# Fitting a minibinder to calcineurin subunit B

The chemical problem at this site is how to cover a largely hydrophobic surface, built mostly from helices, while accommodating the charged and polar groups scattered along it. The target is calcineurin regulatory subunit B from Hexamitinae, and the binder is a 77-residue miniprotein that meets it with two helices and their connecting loop. Every structure and binding effect here comes from computation rather than measurement.

Target sequence: MGSKFSSVSFEQAISTLGPNNFTRQELKGLFDRFNQLSQGQQMLNKMKLLELPELQLNPLADRMIDMLVENSGMITFNSFVVALSPFSPTAPDEEKLSFVFKVYDKDNDGFINADELFGLLKQIVGYSINDVQLQMLVKGTITDADTDRDGKLNYEEFKASLQKCSDIRSKITVKF

Starting binder: MKSKSEKKKVEKIREKIYKLLRVLIRRFMAALFAGFEEYQENFSPLVKLLNLLESNPEKVDYIEERFNKFKEIVEKQ

Predicted structure:
């Protein structure tokens, strides 16, 4: 007995997509992956998104998924493509940097403060470094970039700090 | 550590290590999905050098030699 659910064809799925940063070939790969995760259904929830291999080793995955999931807590293929668009190799640098800033600006107040940066960096490197050393690195990182001396980073200070590194652009691209 | 000259060298190397660690931190901040293995390859050994400097400052010449090799690797990235 066949499935009780009909599948949506690739052409039907992409016919309603808005602007994105993916080629047709990349969209086919995303479509196949979406169907694998959703097991042929047309929607994913947060728990299924955590099964993405690209996110399972990322200590910030929960934060990133919370930013990408709509108010319903569900993702369609369209939402899946839009959510992944900043990570495309062809996505504009401004789009990538804006997304990274939002990951660190947890309370969405337009600033990254020392507590937010410490908490996120501790998830990434906390077992490699003690808290006192990490606090010193966070303070130094903010001080290096804090041109208006308010003890926190706005988006322009954050962007300028990251763009000063000569190889930083090669590091903001996601490999699919 | 027996002299003011050695104490100054230890302080200078400590500041250089922290400065390079801050460069790696910025790369982490930008490379949210990509390049984690490259940063992990350099980050943990640099922290180990910093810890060795704090516990055994008399090894500052060895630590400086190892630091200069890591700096070359990081700057070529």
């Amino acid at each position: 007995m066949g499935s009780k659910f009909s599948s949506v064809s690739f052409e039907q799925a992409i016919s309603t997509l808005g602007p994105n940063n993916f080629t047709r070939q990349e969209l086919k790969g995303l479509f196949d992956r979406f169907n694998q995760l959703s097991q042929g259904q047309q929607m994913l929830n947060k728990m299924k998104l955590l099964e993405l291999p690209e996110l399972q080793l990322n200590p910030l995955a929960d934060r990133m998924i919370d930013m990408l999931v709509e108010n319903s807590g569900m993702i369609t293929f369209n939402s899946f493509v839009v959510a992944l668009s900043p990570f495309s190799p062809t996505a504009p640098d401004e789009e990538k940097l804006s997304f990274v800033f939002k990951v660190y600006d947890k309370d969405n107040d337009g600033f990254i403060n020392a507590d937010e940066l410490f908490g996120l960096l501790k998830q990434i490197v906390g077992y490699s470094i003690n808290d006192v050393q990490l606090q010193m690195l966070v303070k130094g990182t903010i001080t290096d970039a804090d041109t208006d001396r308010d003890g926190k980073l706005n988006y322009e200070e954050f962007k300028a700090s990251l763009q000063k590194c000569s190889d930083i652009r090669s590091k903001i691209t996601v490999k699919f | 550590m027996k002299s003011k000259s050695e104490k100054k060298k230890v302080e200078k190397i400590r500041e250089k290590i922290y400065k390079l660690l801050r460069v790696l931190i910025r790369r982490f901040m930008a490379a949210l999905f990509a390049g984690f293995e490259e940063y992990q390859e350099n980050f943990s050994p640099l922290v180990k050098l910093l810890n060795l400097l704090e516990s055994n400052p008399e090894k500052v010449d060895y630590i400086e030699e190892r630091f200069n090799k890591f700096k070359e690797i990081v700057e070529k990235q």

Each trial makes substitutions in the running best, initially the starting binder, and is compared with it.

## The first helix and its neighbors

Trial 1 puts phenylalanine in place of Arg26, tyrosine in place of Arg27 and methionine in place of Ala34. The computed result is weaker binding. Phe26 packs against target Phe158 and Leu162, and both Tyr27 and Met34 reach target Lys171, but Arg26's salt bridge to target Asp144 disappears. The added packing may not repay the lost charge pair.

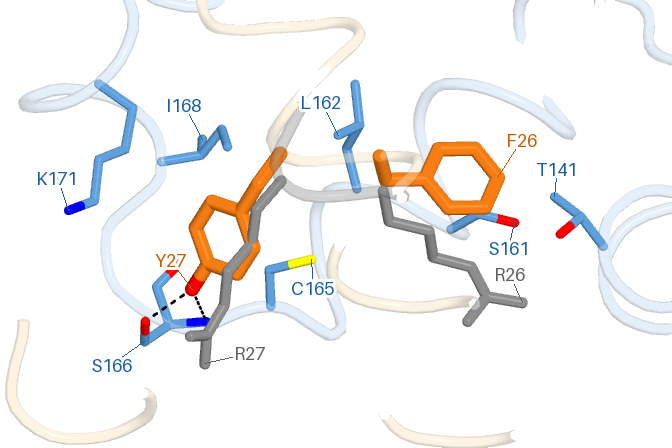
Phenylalanine in place of Arg26 and tyrosine in place of Arg27 near target Leu162, Cys165 and Lys171, with old side chains gray, new ones orange and target residues blue. These views use one predicted model apiece and draw its polar contacts as dashes; a bond that most other predictions lack is treated as absent in the text.

Trial 2 has tyrosine in place of Phe28, asparagine in place of Met29 and lysine in place of Ala34. By the model's reckoning, this variant is a weaker binder. Met29 lies against target Tyr104, Leu117 and Phe158; the shorter Asn29 hydrogen-bonds to Tyr104 but leaves the other two. Tyr28 loses target Val125, and Lys34 only grazes the surface. An amide among hydrophobic residues is a plausible cost, though it is not tested alone.

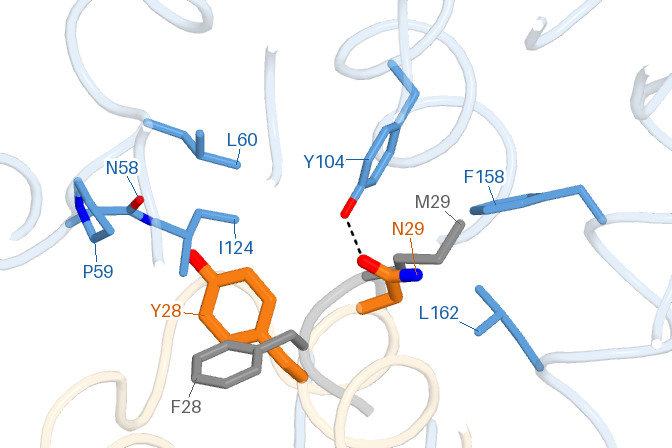
Asparagine in place of Met29 and tyrosine in place of Phe28, with target Tyr104, Ile124 and Phe158.

In trial 3, glutamine in place of Leu21 is predicted to disfavor binding strongly. Both side chains pack against target Leu137, so the contacts alone hardly explain the drop. Probably the amide gives up water there without finding a hydrogen-bonding partner.

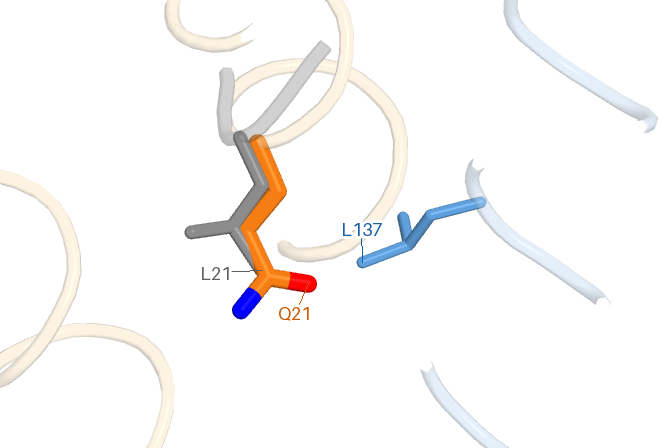
Glutamine in place of Leu21, beside target Leu137.

Trial 4 combines glutamate in place of Ala30, glutamine in place of Glu38 and histidine in place of Tyr39. Binding is computed to weaken. Glu30 gains a hydrogen bond to target Ser166 but loses alanine's contact with target Ile168. Target Lys171 loses both its salt bridge to Glu38 and its packing against Tyr39. Any of these losses could contribute.

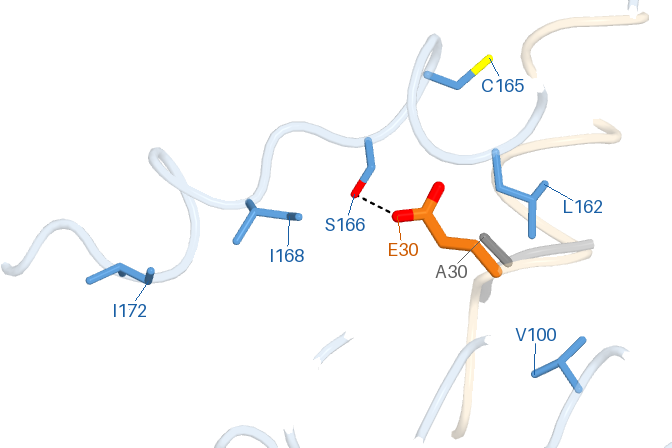
Glutamate in place of Ala30, with target Leu162, Ser166 and Ile168.

Trial 5, phenylalanine in place of Tyr18, gives about as good a binder as the running best in the model, and is not kept. Either ring packs against target Met136 and Leu137, suggesting that the hydroxyl adds little.

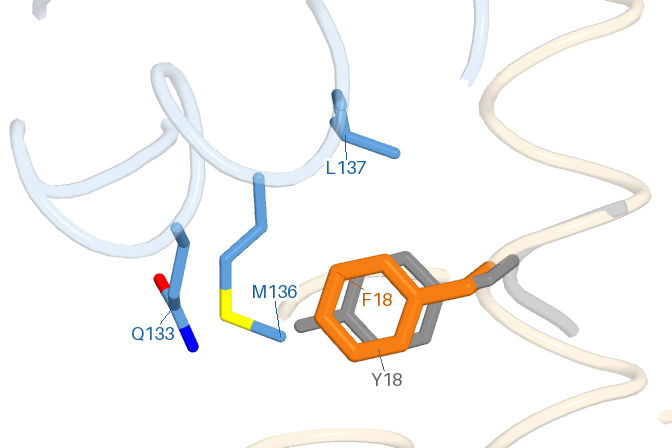
Phenylalanine in place of Tyr18, with target Met136 and Leu137.

## Where both helices meet the target

Trial 6 introduces leucine in place of Phe36, methionine in place of Gln40 and alanine in place of Pro45. Together they are predicted to favor binding, and all are carried forward. Leu36 rests on target Pro59, where phenylalanine lay against target Asn58. Gln40 only brushes target Tyr127, whereas the nonpolar Met40 packs on target Val125. Position 45 has no steady contact either way, though alanine generally suits a helix better than proline. The backbones of binder Leu32 and Phe33 also gain hydrogen bonds to the backbone of target Lys171. The credit cannot be divided among the substitutions.

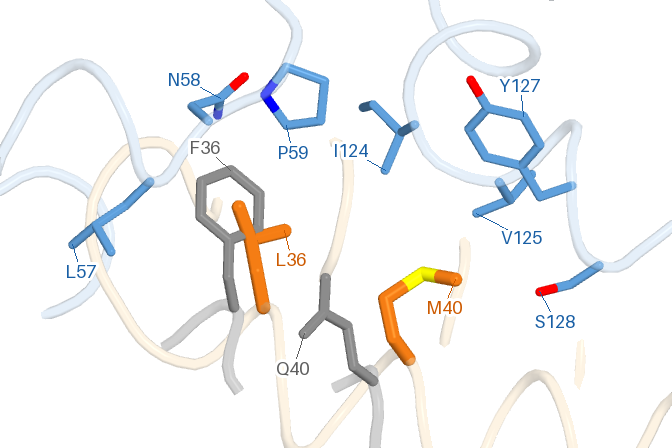
Leucine in place of Phe36 and methionine in place of Gln40, with target Asn58, Pro59 and Val125.

Trial 7 places alanine in place of Phe28, glutamine in place of Ala30 and tryptophan in place of Leu50. The calculation gives much weaker binding. Ala28 largely gives up the ring's packing on target Ile124 and Val125, Gln30 loses target Ile168, and the loop's backbone bonds to target Lys171 vanish. Trp50 spreads over target Gln133, Met136 and Leu137, which apparently does not compensate.

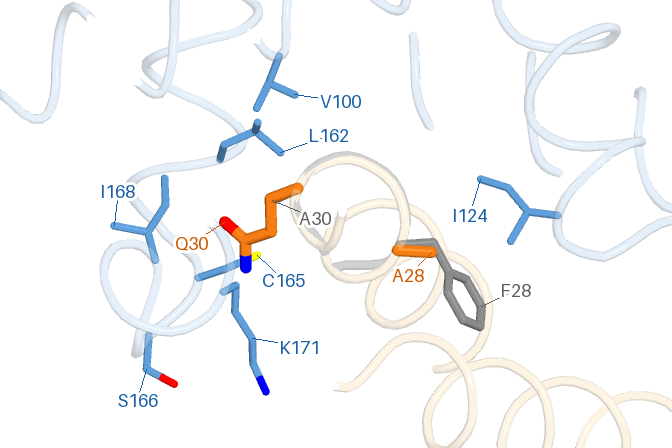
Glutamine in place of Ala30 and alanine in place of Phe28, with target Ile124, Leu162 and Ile168.

## The connecting loop and the C-terminus

With lysine in place of Ala34, the trial 8 variant is modelled as binding about equally well, and alanine stays. Lysine packs against target Lys171, which alanine only skims; perhaps like charges offset that gain. The result also suggests that the loss in trial 2 arose at position 28 or 29.

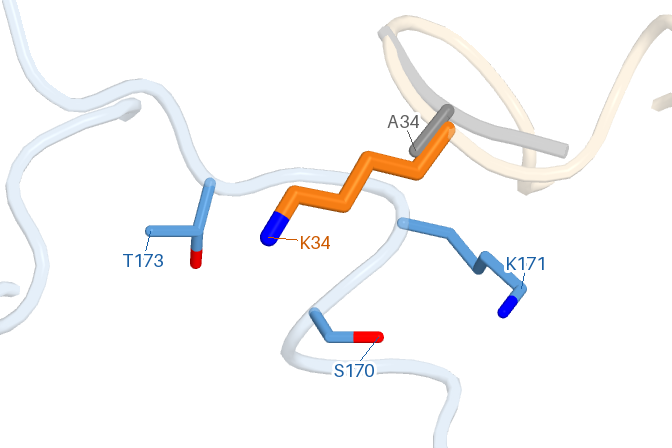
Lysine in place of Ala34, near target Ser170, Lys171 and Thr173.

In trial 9, histidine in place of Gln77 disfavors binding in the prediction. The terminal glutamine has a backbone hydrogen bond with target Ser166, while histidine makes only glancing contact. Binder Phe33, Met40 and Phe43 also lose some packing, so the effect may reach beyond the terminus.

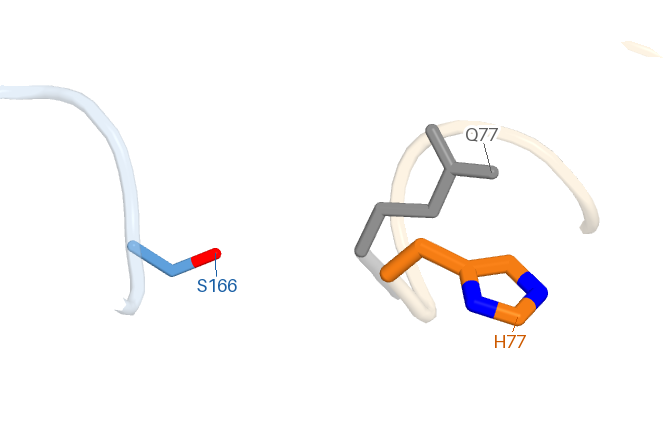
Histidine in place of Gln77, beside target Ser166.

Trial 10 has valine in place of Leu32, aspartate in place of Gly35 and alanine in place of Val47. Computed binding is weaker. Leu32 sits among target Met64, Phe99 and Val100; the shorter valine misses Phe99, and the loop's backbone bonds to target Lys171 are lost. Asp35 finds no steady partner, and Ala47 trades target Ile129 for Ser128. Shrinking these nonpolar side chains may loosen the fit.

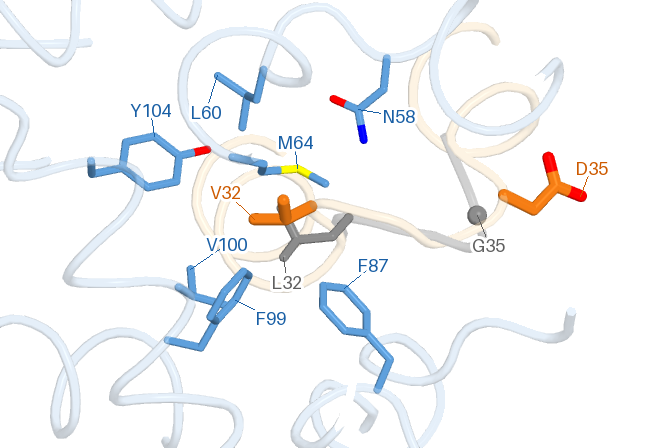
Valine in place of Leu32 and aspartate in place of Gly35, with target Met64, Phe99 and Val100.

Trial 11 brings lysine in place of Leu32, phenylalanine in place of Tyr39 and serine in place of Leu50. The model rates this a far weaker binder, and it sits differently on the target. Neither Lys32 nor Ser50 holds a steady contact, and Phe39 leaves target Lys171 for Leu121, Ile124 and Val125. The likeliest cause is that leucine's hydrophobic pocket cannot accommodate a charge.

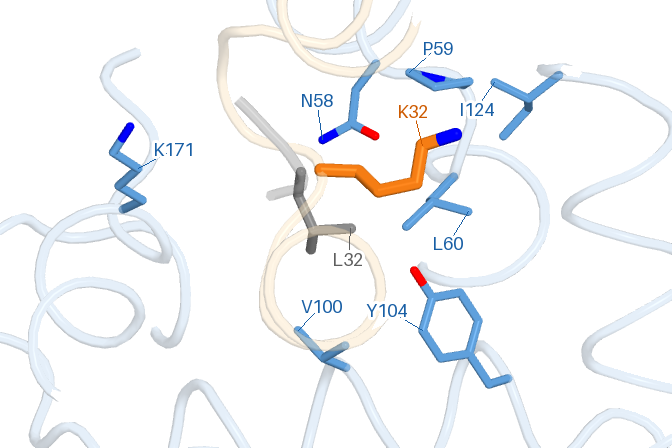
Lysine in place of Leu32, with target Asn58, Val100 and Lys171.

## The hydrophobic patches around the loop

In trial 12, tryptophan in place of Phe33 is expected to disfavor binding. Phenylalanine nests among target Leu55, Met64, Phe87, Ile172 and Val174. Tryptophan loses these contacts and the backbone bond to target Lys171, remaining at the rim. Its larger ring system seems not to fit.

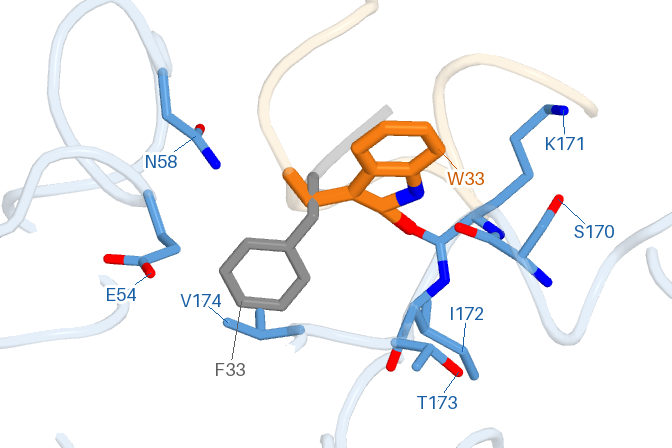
Tryptophan in place of Phe33, with target Glu54, Asn58 and Lys171.

Trial 13 puts leucine in place of Phe28. Binding is computed to tighten, and this variant becomes the running best. Leucine keeps target Ile124 but loses Val125, while binder Ala34 gains packing on target Lys171. The contacts give no clear explanation; a medium-sized aliphatic group may simply sit more comfortably than a ring while filling space that alanine leaves empty.

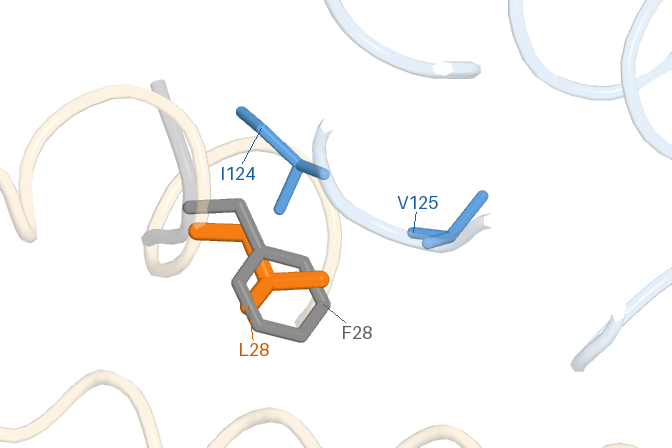
Leucine in place of Phe28, with target Ile124 and Val125.

Trial 14 combines histidine in place of Arg22, leucine in place of Phe33 and glycine in place of Asn51. By the model's reckoning, it binds far more weakly. His22 hydrogen-bonds to target Thr141, but the salt bridges from binder positions 22 and 26 to target Asp144 both disappear. Leu33 loses target Leu55, Ile172 and the backbone bond to Lys171, and Gly51 lacks asparagine's hydrogen bond to target Gln133. The damage may well be cumulative.

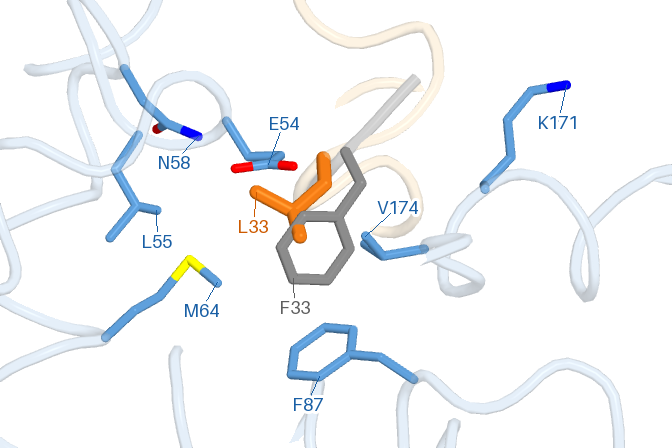
Leucine in place of Phe33, with target Leu55, Met64, Phe87 and Val174.

In trial 15, methionine in place of Phe33 is predicted to disfavor binding. It keeps target Leu55, Phe87 and Val174 and the backbone bond to Lys171, but loses Glu54, Met64 and Ile172. Taken with tryptophan and leucine, this suggests a pocket matched to the size and flat shape of a phenyl ring.

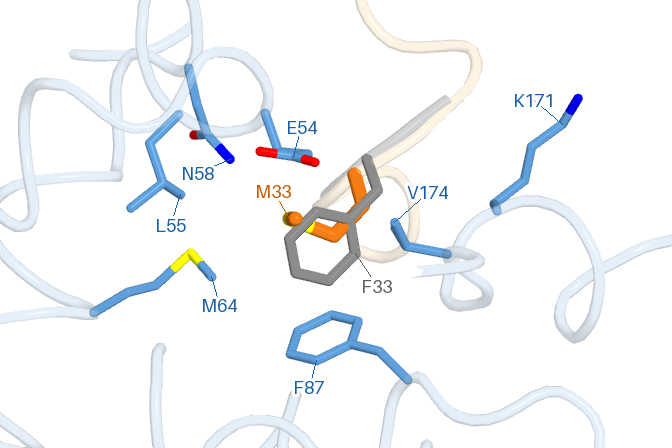
Methionine in place of Phe33, with target Leu55, Met64, Phe87 and Val174.

## What the target asks of a binder

The best design comes from trial 13 and carries Leu28, Leu36, Met40 and Ala45. It is predicted to bind far better than the starting binder, with a confidently modelled interface.

Final binder: MKSKSEKKKVEKIREKIYKLLRVLIRRLMAALFAGLEEYMENFSALVKLLNLLESNPEKVDYIEERFNKFKEIVEKQ

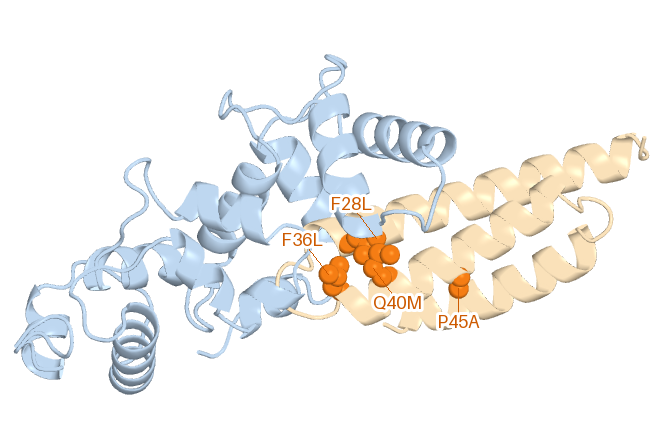
The final complex, with the target pale blue, the binder pale orange and side chains that differ from the start as orange spheres.

The predictions favor a close hydrophobic fit over sheer bulk. Single substitutions support leucine at binder positions 21 and 28 and phenylalanine at 33, along with glutamine over histidine at 77. Position 18 accepts tyrosine or phenylalanine, and position 34 alanine or lysine.

Combined substitutions give less certain support to nonpolar Met29 and Leu32, small Ala30, and the group of Leu36, Met40 and Ala45. The favored designs also keep their polar links: binder Arg22 and Arg26 to target Asp144, binder Asn51 to target Gln133, and the loop backbone to target Lys171.

The changes to avoid, on these predictions, are polar or charged side chains at 21, 29 and 32, a larger ring or a flexible chain at 33, and extra packing bought at the cost of the salt bridges to target Asp144.